Engineer: The target is a DUF4178 domain-containing protein from unclassified Nocardioides, possibly just one domain of it.

Target sequence: MWTFRSSSPDEETRIVTTVTDRSRVVQGVRCVVVHDVESTLDGEVLEDTWDWYAQDVDGNVWYFGEDTTAYEDGTSSKEGSWETGVDGAQAGIVMPADPQPGDEYAQEFYAGEAEDRGQVLRVDGRHPQVPATYGALVVTRDTTPLEPKLVERKYYARGVGVVHEETVRGGRESVRLVSVRPNSST

Starting nanobody, numbered sequentially along the chain: QVQLVESGGGLVQPGGSLRLSCAASGSISSFLAVGWYRQAPGEQRESVASMDYYGDTNYADSVKGRFTISRDNAKNTVALQMNSLKPEDTAVYYCHAFTLSRYGSVNYWGQGTQVTVSS

A model of the two together, with the target as the first chain:
Amino acid sequence: MWTFRSSSPDEETRIVTTVTDRSRVVQGVRCVVVHDVESTLDGEVLEDTWDWYAQDVDGNVWYFGEDTTAYEDGTSSKEGSWETGVDGAQAGIVMPADPQPGDEYAQEFYAGEAEDRGQVLRVDGRHPQVPATYGALVVTRDTTPLEPKLVERKYYARGVGVVHEETVRGGRESVRLVSVRPNSST
Amino acid sequence: QVQLVESGGGLVQPGGSLRLSCAASGSISSFLAVGWYRQAPGEQRESVASMDYYGDTNYADSVKGRFTISRDNAKNTVALQMNSLKPEDTAVYYCHAFTLSRYGSVNYWGQGTQVTVSS
């Protein structure tokens, strides 16, 4: 269970990511189901997302789809939800097995709805707000043609996953990893 | 680049059995999934049975307990044993293989084989 703090000039939120014991079969592939909940610090749910991931035989981590519910003013929206093989949607890479600077990949593709792309910038990165004990970081540039003025960076630590995200153009948000805990078992 | 060729379709009476076979022109051992889909006239193609890279199977609810998928990596074949056939199983059956490239999903489809269940 990963807990993140998301911060912008006007708001802070909490994101809790849980790798569940559920699976979903997508195009014949058994995917791990990951649950993401973004909430206000007071506990109001803003977004509730179920994601599907699987590794290929080479160890690349692929993103197969998501079921997203966003809440605003007493209403909800499923916008941004997609699944590989439905309406032409395609899986993409979220992390290459052996990332190298300059690697470029689609993270998802559902035309007009989900078109995130990644590019590996560095594999020896650091960030002032990430403890050096995480070691060398893989740094990616994250973009989408759907919002061409928006540029983000993600920072990945080996054995942990994402430890920091930030908007570097088109906004002023950041996301930091606060804690990693075992799921709510014993 | 991989070609899939189905065989074993035909006409059968209700309650009968058929075994479909799919021969691949290349190795199937590295595919993330192999399986069978079917399409009746005027309907969308639907998944019938699949087996992932690790050997785990999945079946449509309508065929559970009657159909069994198997794979022989040494022979590059995928099979579907269909028992207790019903008129509702009448369709063209397609062999399917799924893998991923660096740039997205890669699907291979056979030409299809007709299965007709009729009294």
């Amino acid at each position: 269970m990963w807990t993140f703090r998301s911060s912008s000039p006007d708001e802070e939120t909490r994101i809790v990511t849980t790798v569940t014991d559920r699976s979903r079969v997508v195009q014949g592939v058994r995917c791990v189901v990951v649950h993401d909940v973004e909430s206000t610090l007071d506990g109001e749910v803003l977004e509730d997302t179920w994601d599907w991931y699987a590794q290929d035989v080479d160890g690349n981590v692929w993103y197969f789809g998501e079921d997203t519910t966003a809440y605003e003013d007493g209403t909800s929206s499923k916008e941004g939800s997609w699944e590989t093989g439905v309406d032409g949607a395609q899986a993409g890479i979220v992390m290459p097995a052996d990332p190298q600077p300059g690697d470029e990949y689609a993270q998802e593709f559902y035309a007009g709805e989900a078109e995130d792309r990644g590019q590996v910038l560095r594999v020896d990165g650091r960030h002032p707000q990430v403890p050096a004990t995480y070691g060398a970081l893989v740094v990616t540039r994250d973009t989408t043609p759907l919002e061409p003025k928006l540029v983000e960076r993600k920072y990945y630590a080996r054995g942990v996953g994402v430890v920091h995200e930030e908007t570097v153009r088109g906004g002023r948000e950041s996301v930091r990893l606060v804690s990693v805990r075992p799921n709510s078992s014993t | 680049q991989v070609q899939l060729v189905e065989s074993g379709g035909g006409l059968v009476q209700p309650g009968g059995s058929l075994r479909l076979s799919c021969a691949a022109s290349g190795s199937i051992s590295s595919f993330l999934a192999v399986g069978w889909y079917r399409q009746a006239p005027g309907e969308q193609r639907e998944s019938v049975a699949s087996m992932d890279y690790y050997g785990d199977t999945n079946y449509a609810d309508s065929v559970k307990g009657r159909f069994t998928i198997s794979r022989d990596n040494a022979k590059n074949t995928v099979a579907l044993q269909m028992n207790s056939l019903k008129p509702e199983d009448t369709a063209v059956y397609y062999c399917h293989a799924f893998t991923l490239s660096r740039y997205g999903s890669v699907n291979y489809w056979g030409q299809g084989t007709q299965v007709t269940v009729s009294s």

Analyst: Every structure and binding outcome here comes from computation, not from measurement.

Engineer: The first round puts methionine in place of Leu32 in the nanobody's CDR1 and tyrosine in place of His96 in CDR3. Leu32 rests against the target's Val29 and Asp56, while His96 grazes its Gln27. What happens?

Analyst: The pair is predicted to improve binding and becomes the incumbent. Met32 keeps both contacts, Tyr96 lies against Gln27 and hydrogen-bonds to its backbone, and the binder's Asn107 also bonds to Gln27. Tyrosine's longer reach may help, but neither mutation can be credited alone.

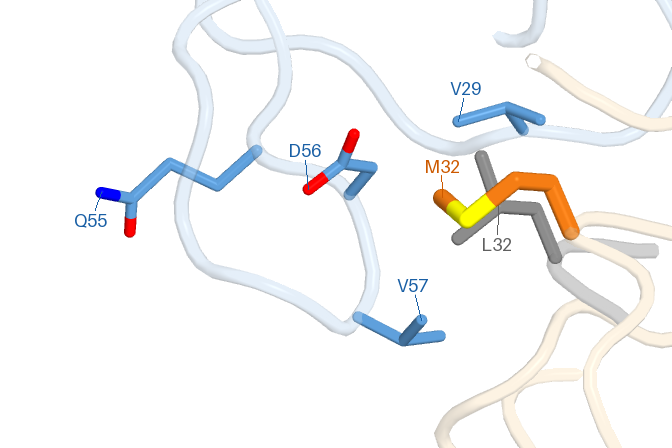
Methionine in place of Leu32 near target Val29 and Asp56, with the old side chain gray, the new one orange and target residues blue. Throughout, dashed lines are the polar contacts of just the one model drawn; the text follows the consensus of the predictions, so the two can differ.

Engineer: What about tyrosine in place of Phe98, a CDR3 residue touching the target's Gln27, Val29, Phe64 and Thr84?

Analyst: Predicted binding is essentially unchanged, so the incumbent stays. Tyr98 loses Thr84, and Asn107 loses its Gln27 bond. The added hydroxyl seems to offer nothing on this largely greasy patch.

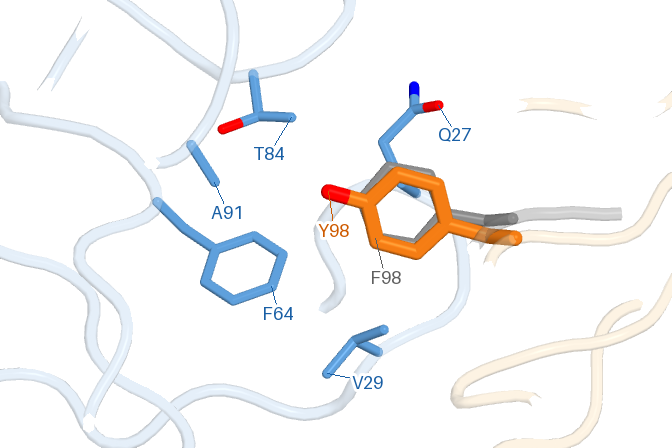
Tyrosine in place of Phe98, with target Gln27, Val29, Phe64 and Thr84.

Engineer: And phenylalanine in place of Tyr53, which leans from CDR2 onto the target's Val57?

Analyst: The model finds it about equally likely to bind, and Tyr53 stays. Phe53 still meets Val57, suggesting the hydroxyl is dispensable.

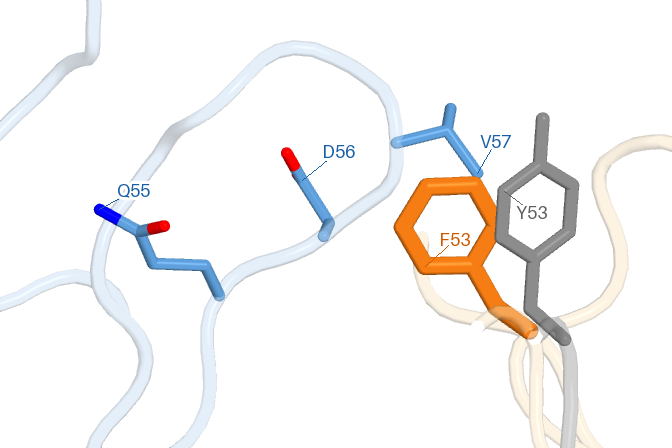
Phenylalanine in place of Tyr53, beside target Val57.

Engineer: Take valine in place of Phe98 with aspartate in place of Ser105. Phe98 covers its Gln27-to-Thr84 patch, while Ser105, also in CDR3, skims the target's Thr84, Gln90 and Ala91.

Analyst: Together they are expected to reduce affinity. Val98 no longer reaches Phe64 or Thr84, and Asp105 finds no lasting partner. The binder's Arg102 gains a salt bridge to the target's Asp103, but Met32 loses Val29. Either the smaller side chain or the new charge could be responsible.

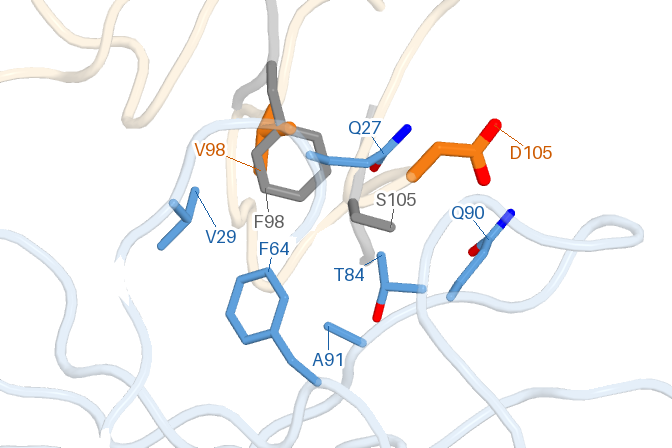
Valine in place of Phe98 and aspartate in place of Ser105, with target Phe64, Thr84, Gln90 and Ala91.

Engineer: Now phenylalanine in place of Leu100 and asparagine in place of Ser101, both in CDR3. Leu100 sits against the target's Trp62 and Phe64, and Ser101 brushes Trp62.

Analyst: This design is less likely to bind, by the model. Phe100 adds the target's Asp56 and Asn101 stays peripheral, but Met32 loses Val29 and the binder's Thr57 loses a backbone hydrogen bond to the target's Arg30. The ring may displace its neighbors, though asparagine could share the blame.

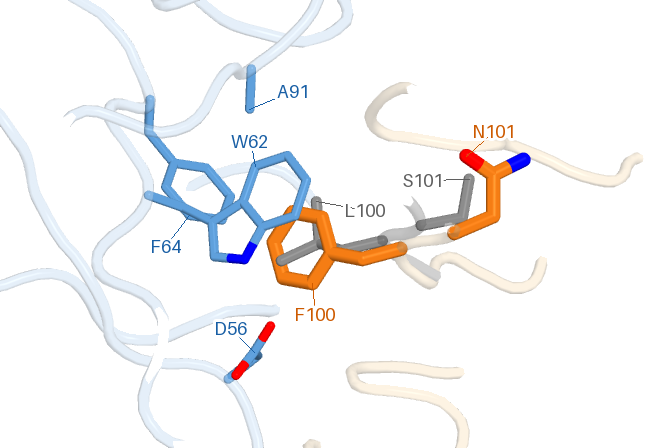
Phenylalanine in place of Leu100 and asparagine in place of Ser101, with target Asp56, Trp62 and Phe64.

Engineer: How does lysine fare in place of Met32, which contacts the target's Val29 and Asp56?

Analyst: It is predicted to impair binding severely, and the complex cannot be reliably placed. Despite the nearby aspartate, burying a charge against Val29 is probably too costly.

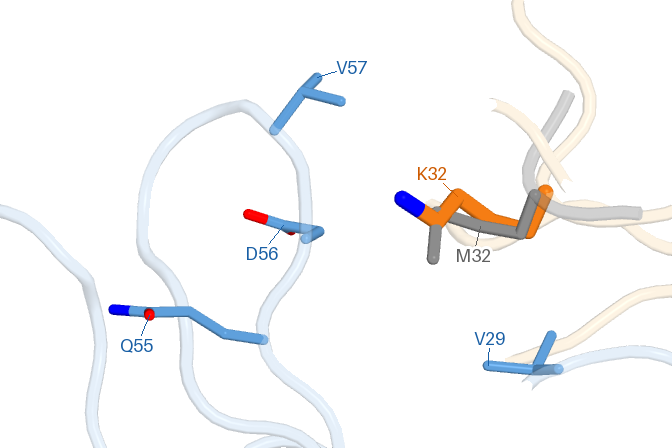
Lysine in place of Met32, near target Val29 and Asp56.

Engineer: And phenylalanine in place of Met32, against the same two residues?

Analyst: Expected affinity drops sharply, again without a trustworthy arrangement. Since leucine and methionine both fit, the site likely needs a nonpolar chain more pliable than a ring.

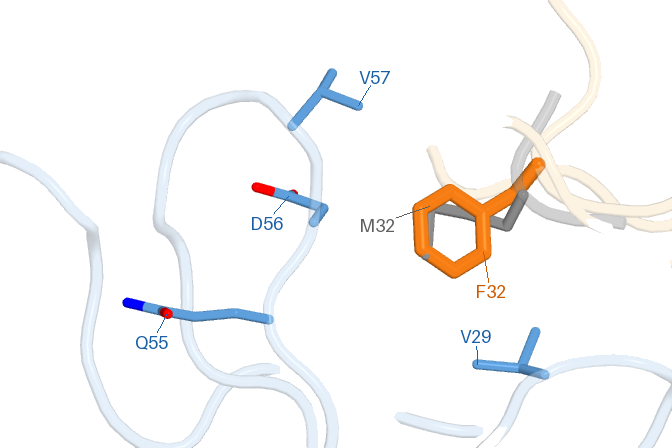
Phenylalanine in place of Met32, near target Val29 and Asp56.

Engineer: What about asparagine in place of Tyr96, which touches the target's Gln27 and bonds to its backbone?

Analyst: Predicted binding holds about level, and the incumbent remains. Asn96 makes no consistent contact, so tyrosine's hydrogen bond appears less important than it looks.

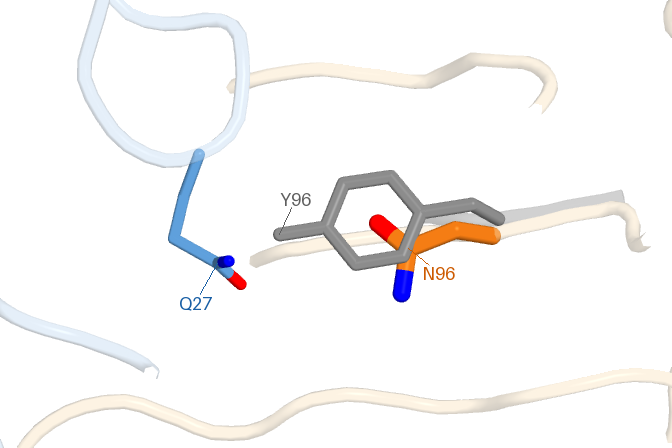
Asparagine in place of Tyr96, near target Gln27.

Engineer: Consider leucine in place of Gly104, a CDR3 residue with only glancing contact to the target's Trp62, Gln90 and Ala91.

Analyst: That is expected to enhance affinity, and it becomes the incumbent. Leu104 nestles against the target's Gln90, Ala106 and Phe109, probably covering nonpolar surface that glycine leaves bare. Nearby, the Ser105 backbone gains a hydrogen bond to Gln90. Framework Tyr37 bonds to Gln27 and Leu100 reaches Asp56, although Thr57 loses its Arg30 bond.

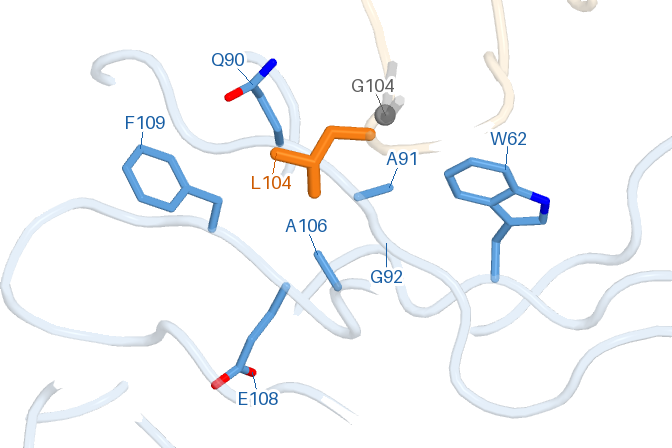
Leucine in place of Gly104, with target Gln90, Ala106 and Phe109.

Engineer: Then leucine in place of Phe98, on the target's Gln27, Val29, Phe64 and Thr84?

Analyst: No real change in affinity is expected, so Phe98 stays. Leu98 retains only Gln27 and Phe64, suggesting that a fairly large hydrophobic residue suffices without being aromatic.

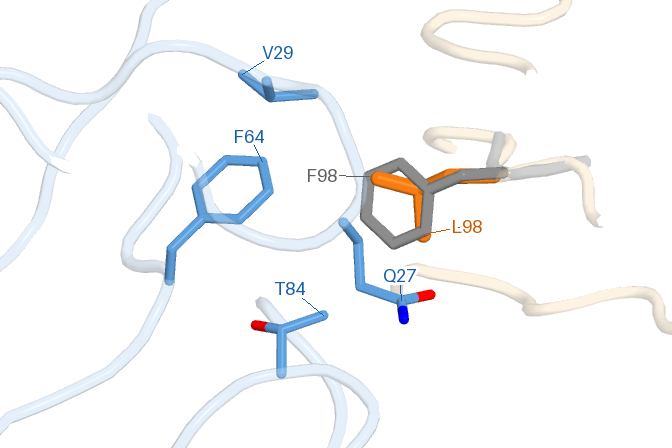
Leucine in place of Phe98, with target Gln27, Val29, Phe64 and Thr84.

Engineer: What does arginine do in place of Ser50, a CDR2 residue just within reach of the target's Gly28?

Analyst: By the model, the nanobody is far less likely to bind, and no dependable complex emerges. There is probably no room for a long, charged side chain so near that target loop.

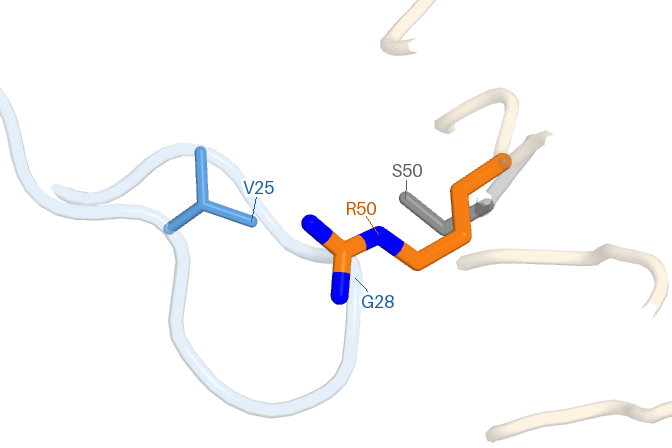
Arginine in place of Ser50, near target Val25 and Gly28.

Engineer: Next is threonine in place of Ser105. The serine's backbone now bonds to the target's Gln90 and Ala91, while its side chain touches Ala91 and bonds to that residue's backbone.

Analyst: The mutation is predicted to impair binding. Thr105 touches Ala91 and bonds to Gln90, but the backbone bonds disappear and Leu104 leaves Gln90. A new salt bridge from the binder's Asp56 to the target's Arg30 does not compensate. The extra methyl may push the loop out of alignment.

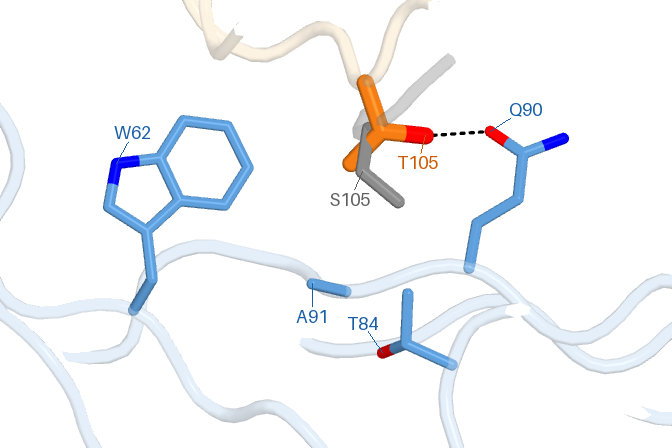
Threonine in place of Ser105, with target Gln90 and Ala91.

Engineer: And glutamine in place of Asn58, which meets the target's Val25 from CDR2?

Analyst: It is about as likely to bind, by the model, and is not kept. Gln58 still touches Val25, while Tyr96 loses a bond to the target's Gly28 backbone. Either amide length seems acceptable.

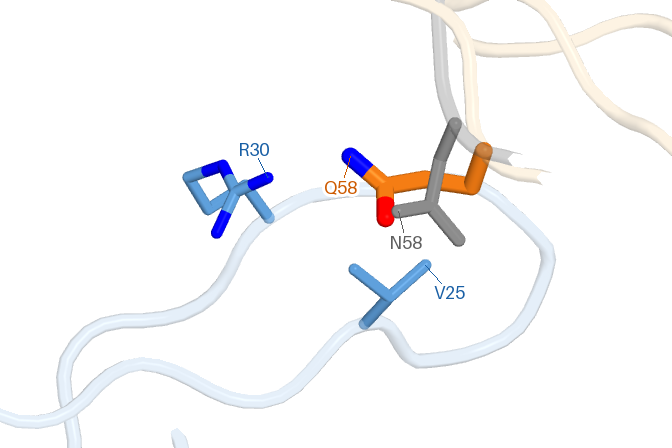
Glutamine in place of Asn58, with target Val25 and Arg30.

Engineer: What about leucine in place of Tyr53, against the target's Val57?

Analyst: Leucine is expected to reduce affinity. It still touches Val57, but Met32 loses the target's Asp56 and Leu100 loses Phe64. Since phenylalanine is tolerated, a ring here may help seat the neighboring loops.

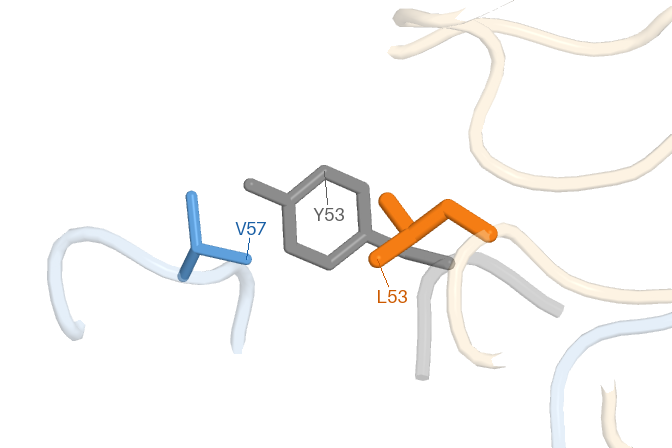
Leucine in place of Tyr53, beside target Val57.

Engineer: Suppose glycine goes in place of Ala33, the CDR1 residue resting on the target's Gly28.

Analyst: Predicted binding is heavily impaired, with no credible docking. Losing the methyl may leave a gap over Gly28 or make CDR1 too flexible.

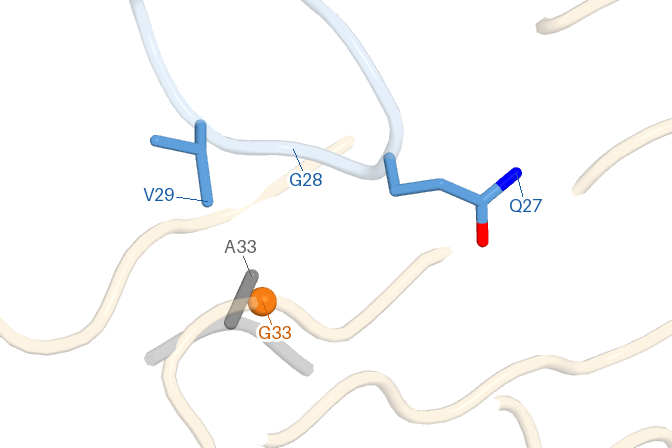
Glycine in place of Ala33, with target Gln27, Gly28 and Val29.

Engineer: Now threonine in place of Leu100 and methionine in place of Ser101. Leu100 contacts the target's Asp56, Trp62 and Phe64, and Ser101 only grazes Trp62.

Analyst: The model makes this pair much less likely to bind. Thr100 keeps only Trp62, and Met101 remains marginal. Lost hydrophobic coverage is a plausible cause, though the mutations are not separated.

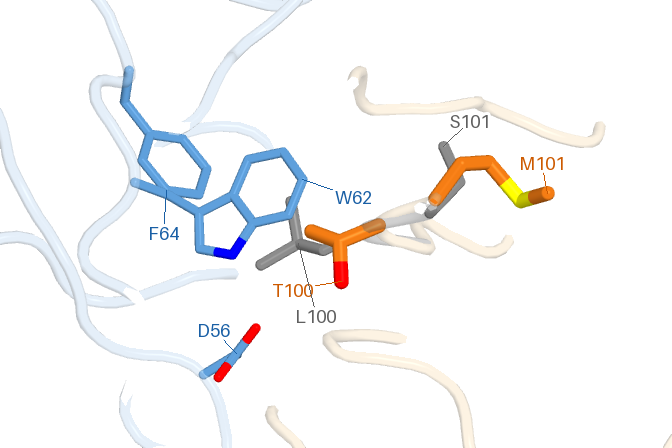
Threonine in place of Leu100 and methionine in place of Ser101, with target Asp56, Trp62 and Phe64.

Engineer: How about alanine in place of Tyr103 with valine in place of Ser105? In CDR3, Tyr103 lightly touches the target's Trp62, Gly92 and Ala106, and Ser105 bonds to Gln90 and Ala91.

Analyst: A large reduction in affinity is expected. Ala103 has no stable contact, Val105 shifts to Trp62 without serine's hydrogen bonds, and Leu104 loses Gln90. That fits the threonine result, suggesting branching is unwelcome at 105, but removing the tyrosine may also contribute.

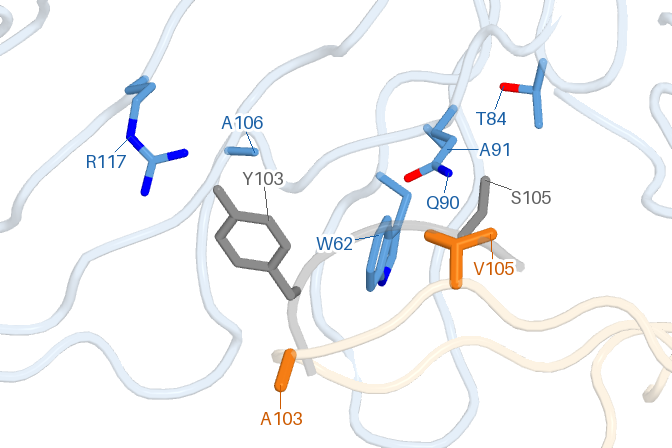
Alanine in place of Tyr103 and valine in place of Ser105, with target Trp62, Gln90, Ala91 and Ala106.

Engineer: And threonine in place of Asn107, a CDR3 residue that now only brushes the target's Gln27 and Gly85?

Analyst: It is predicted to improve binding and becomes the incumbent. Thr107 both presses against Gln27 and hydrogen-bonds to it, probably because its compact side chain offers a methyl and a hydroxyl together.

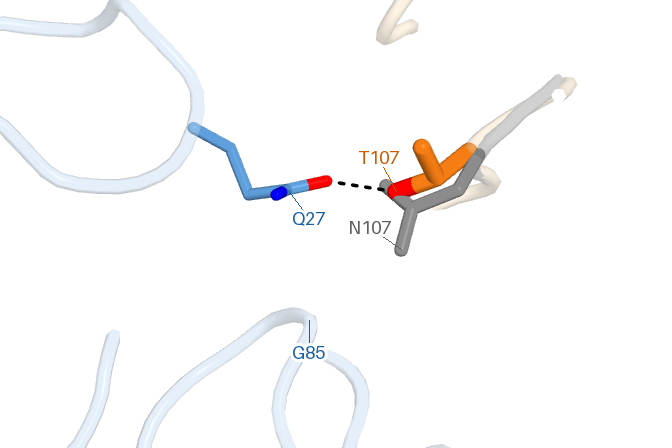
Threonine in place of Asn107, with target Gln27 and Gly85.

Engineer: Which design is best overall?

Analyst: The one carrying Met32, Tyr96, Leu104 and Thr107. It has a confidently modelled interface and is far more likely to bind than the starting nanobody, by the model.

Its sequence: QVQLVESGGGLVQPGGSLRLSCAASGSISSFMAVGWYRQAPGEQRESVASMDYYGDTNYADSVKGRFTISRDNAKNTVALQMNSLKPEDTAVYYCYAFTLSRYLSVTYWGQGTQVTVSS

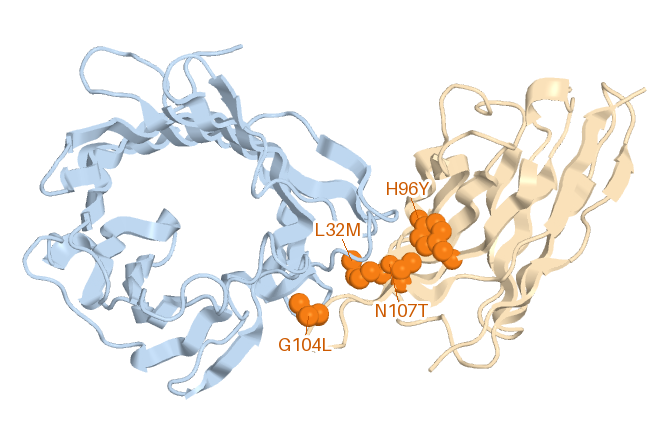
The whole final complex, with the target pale blue, the binder pale orange and side chains that differ from the start as orange spheres.

Engineer: So what does this target want from a binder?

Analyst: The predictions favor a close fit around the target's Gln27, Gly28 and Val29. On the binder, that means a pliable nonpolar residue such as methionine at 32, alanine at 33, a small serine at 50 and threonine at 107. Tyr37 and Tyr96 also bond to this stretch, though 96 tolerates asparagine.

They also favor hydrophobic cover: phenylalanine, tyrosine or leucine at 98 against the target's Phe64, leucine at 100 against Trp62, an aromatic ring at 53 against Val57, and leucine at 104 against Ala106 and Phe109. Serine at 105 preserves the backbone bonds to Gln90 and Ala91, while 58 accepts either amide.

They disfavor lysine or phenylalanine at 32, glycine at 33, arginine at 50, leucine at 53 and threonine at 105. Shrinking 98 to valine, removing Tyr103 or replacing Leu100 also looks risky, although that evidence comes only from paired mutations.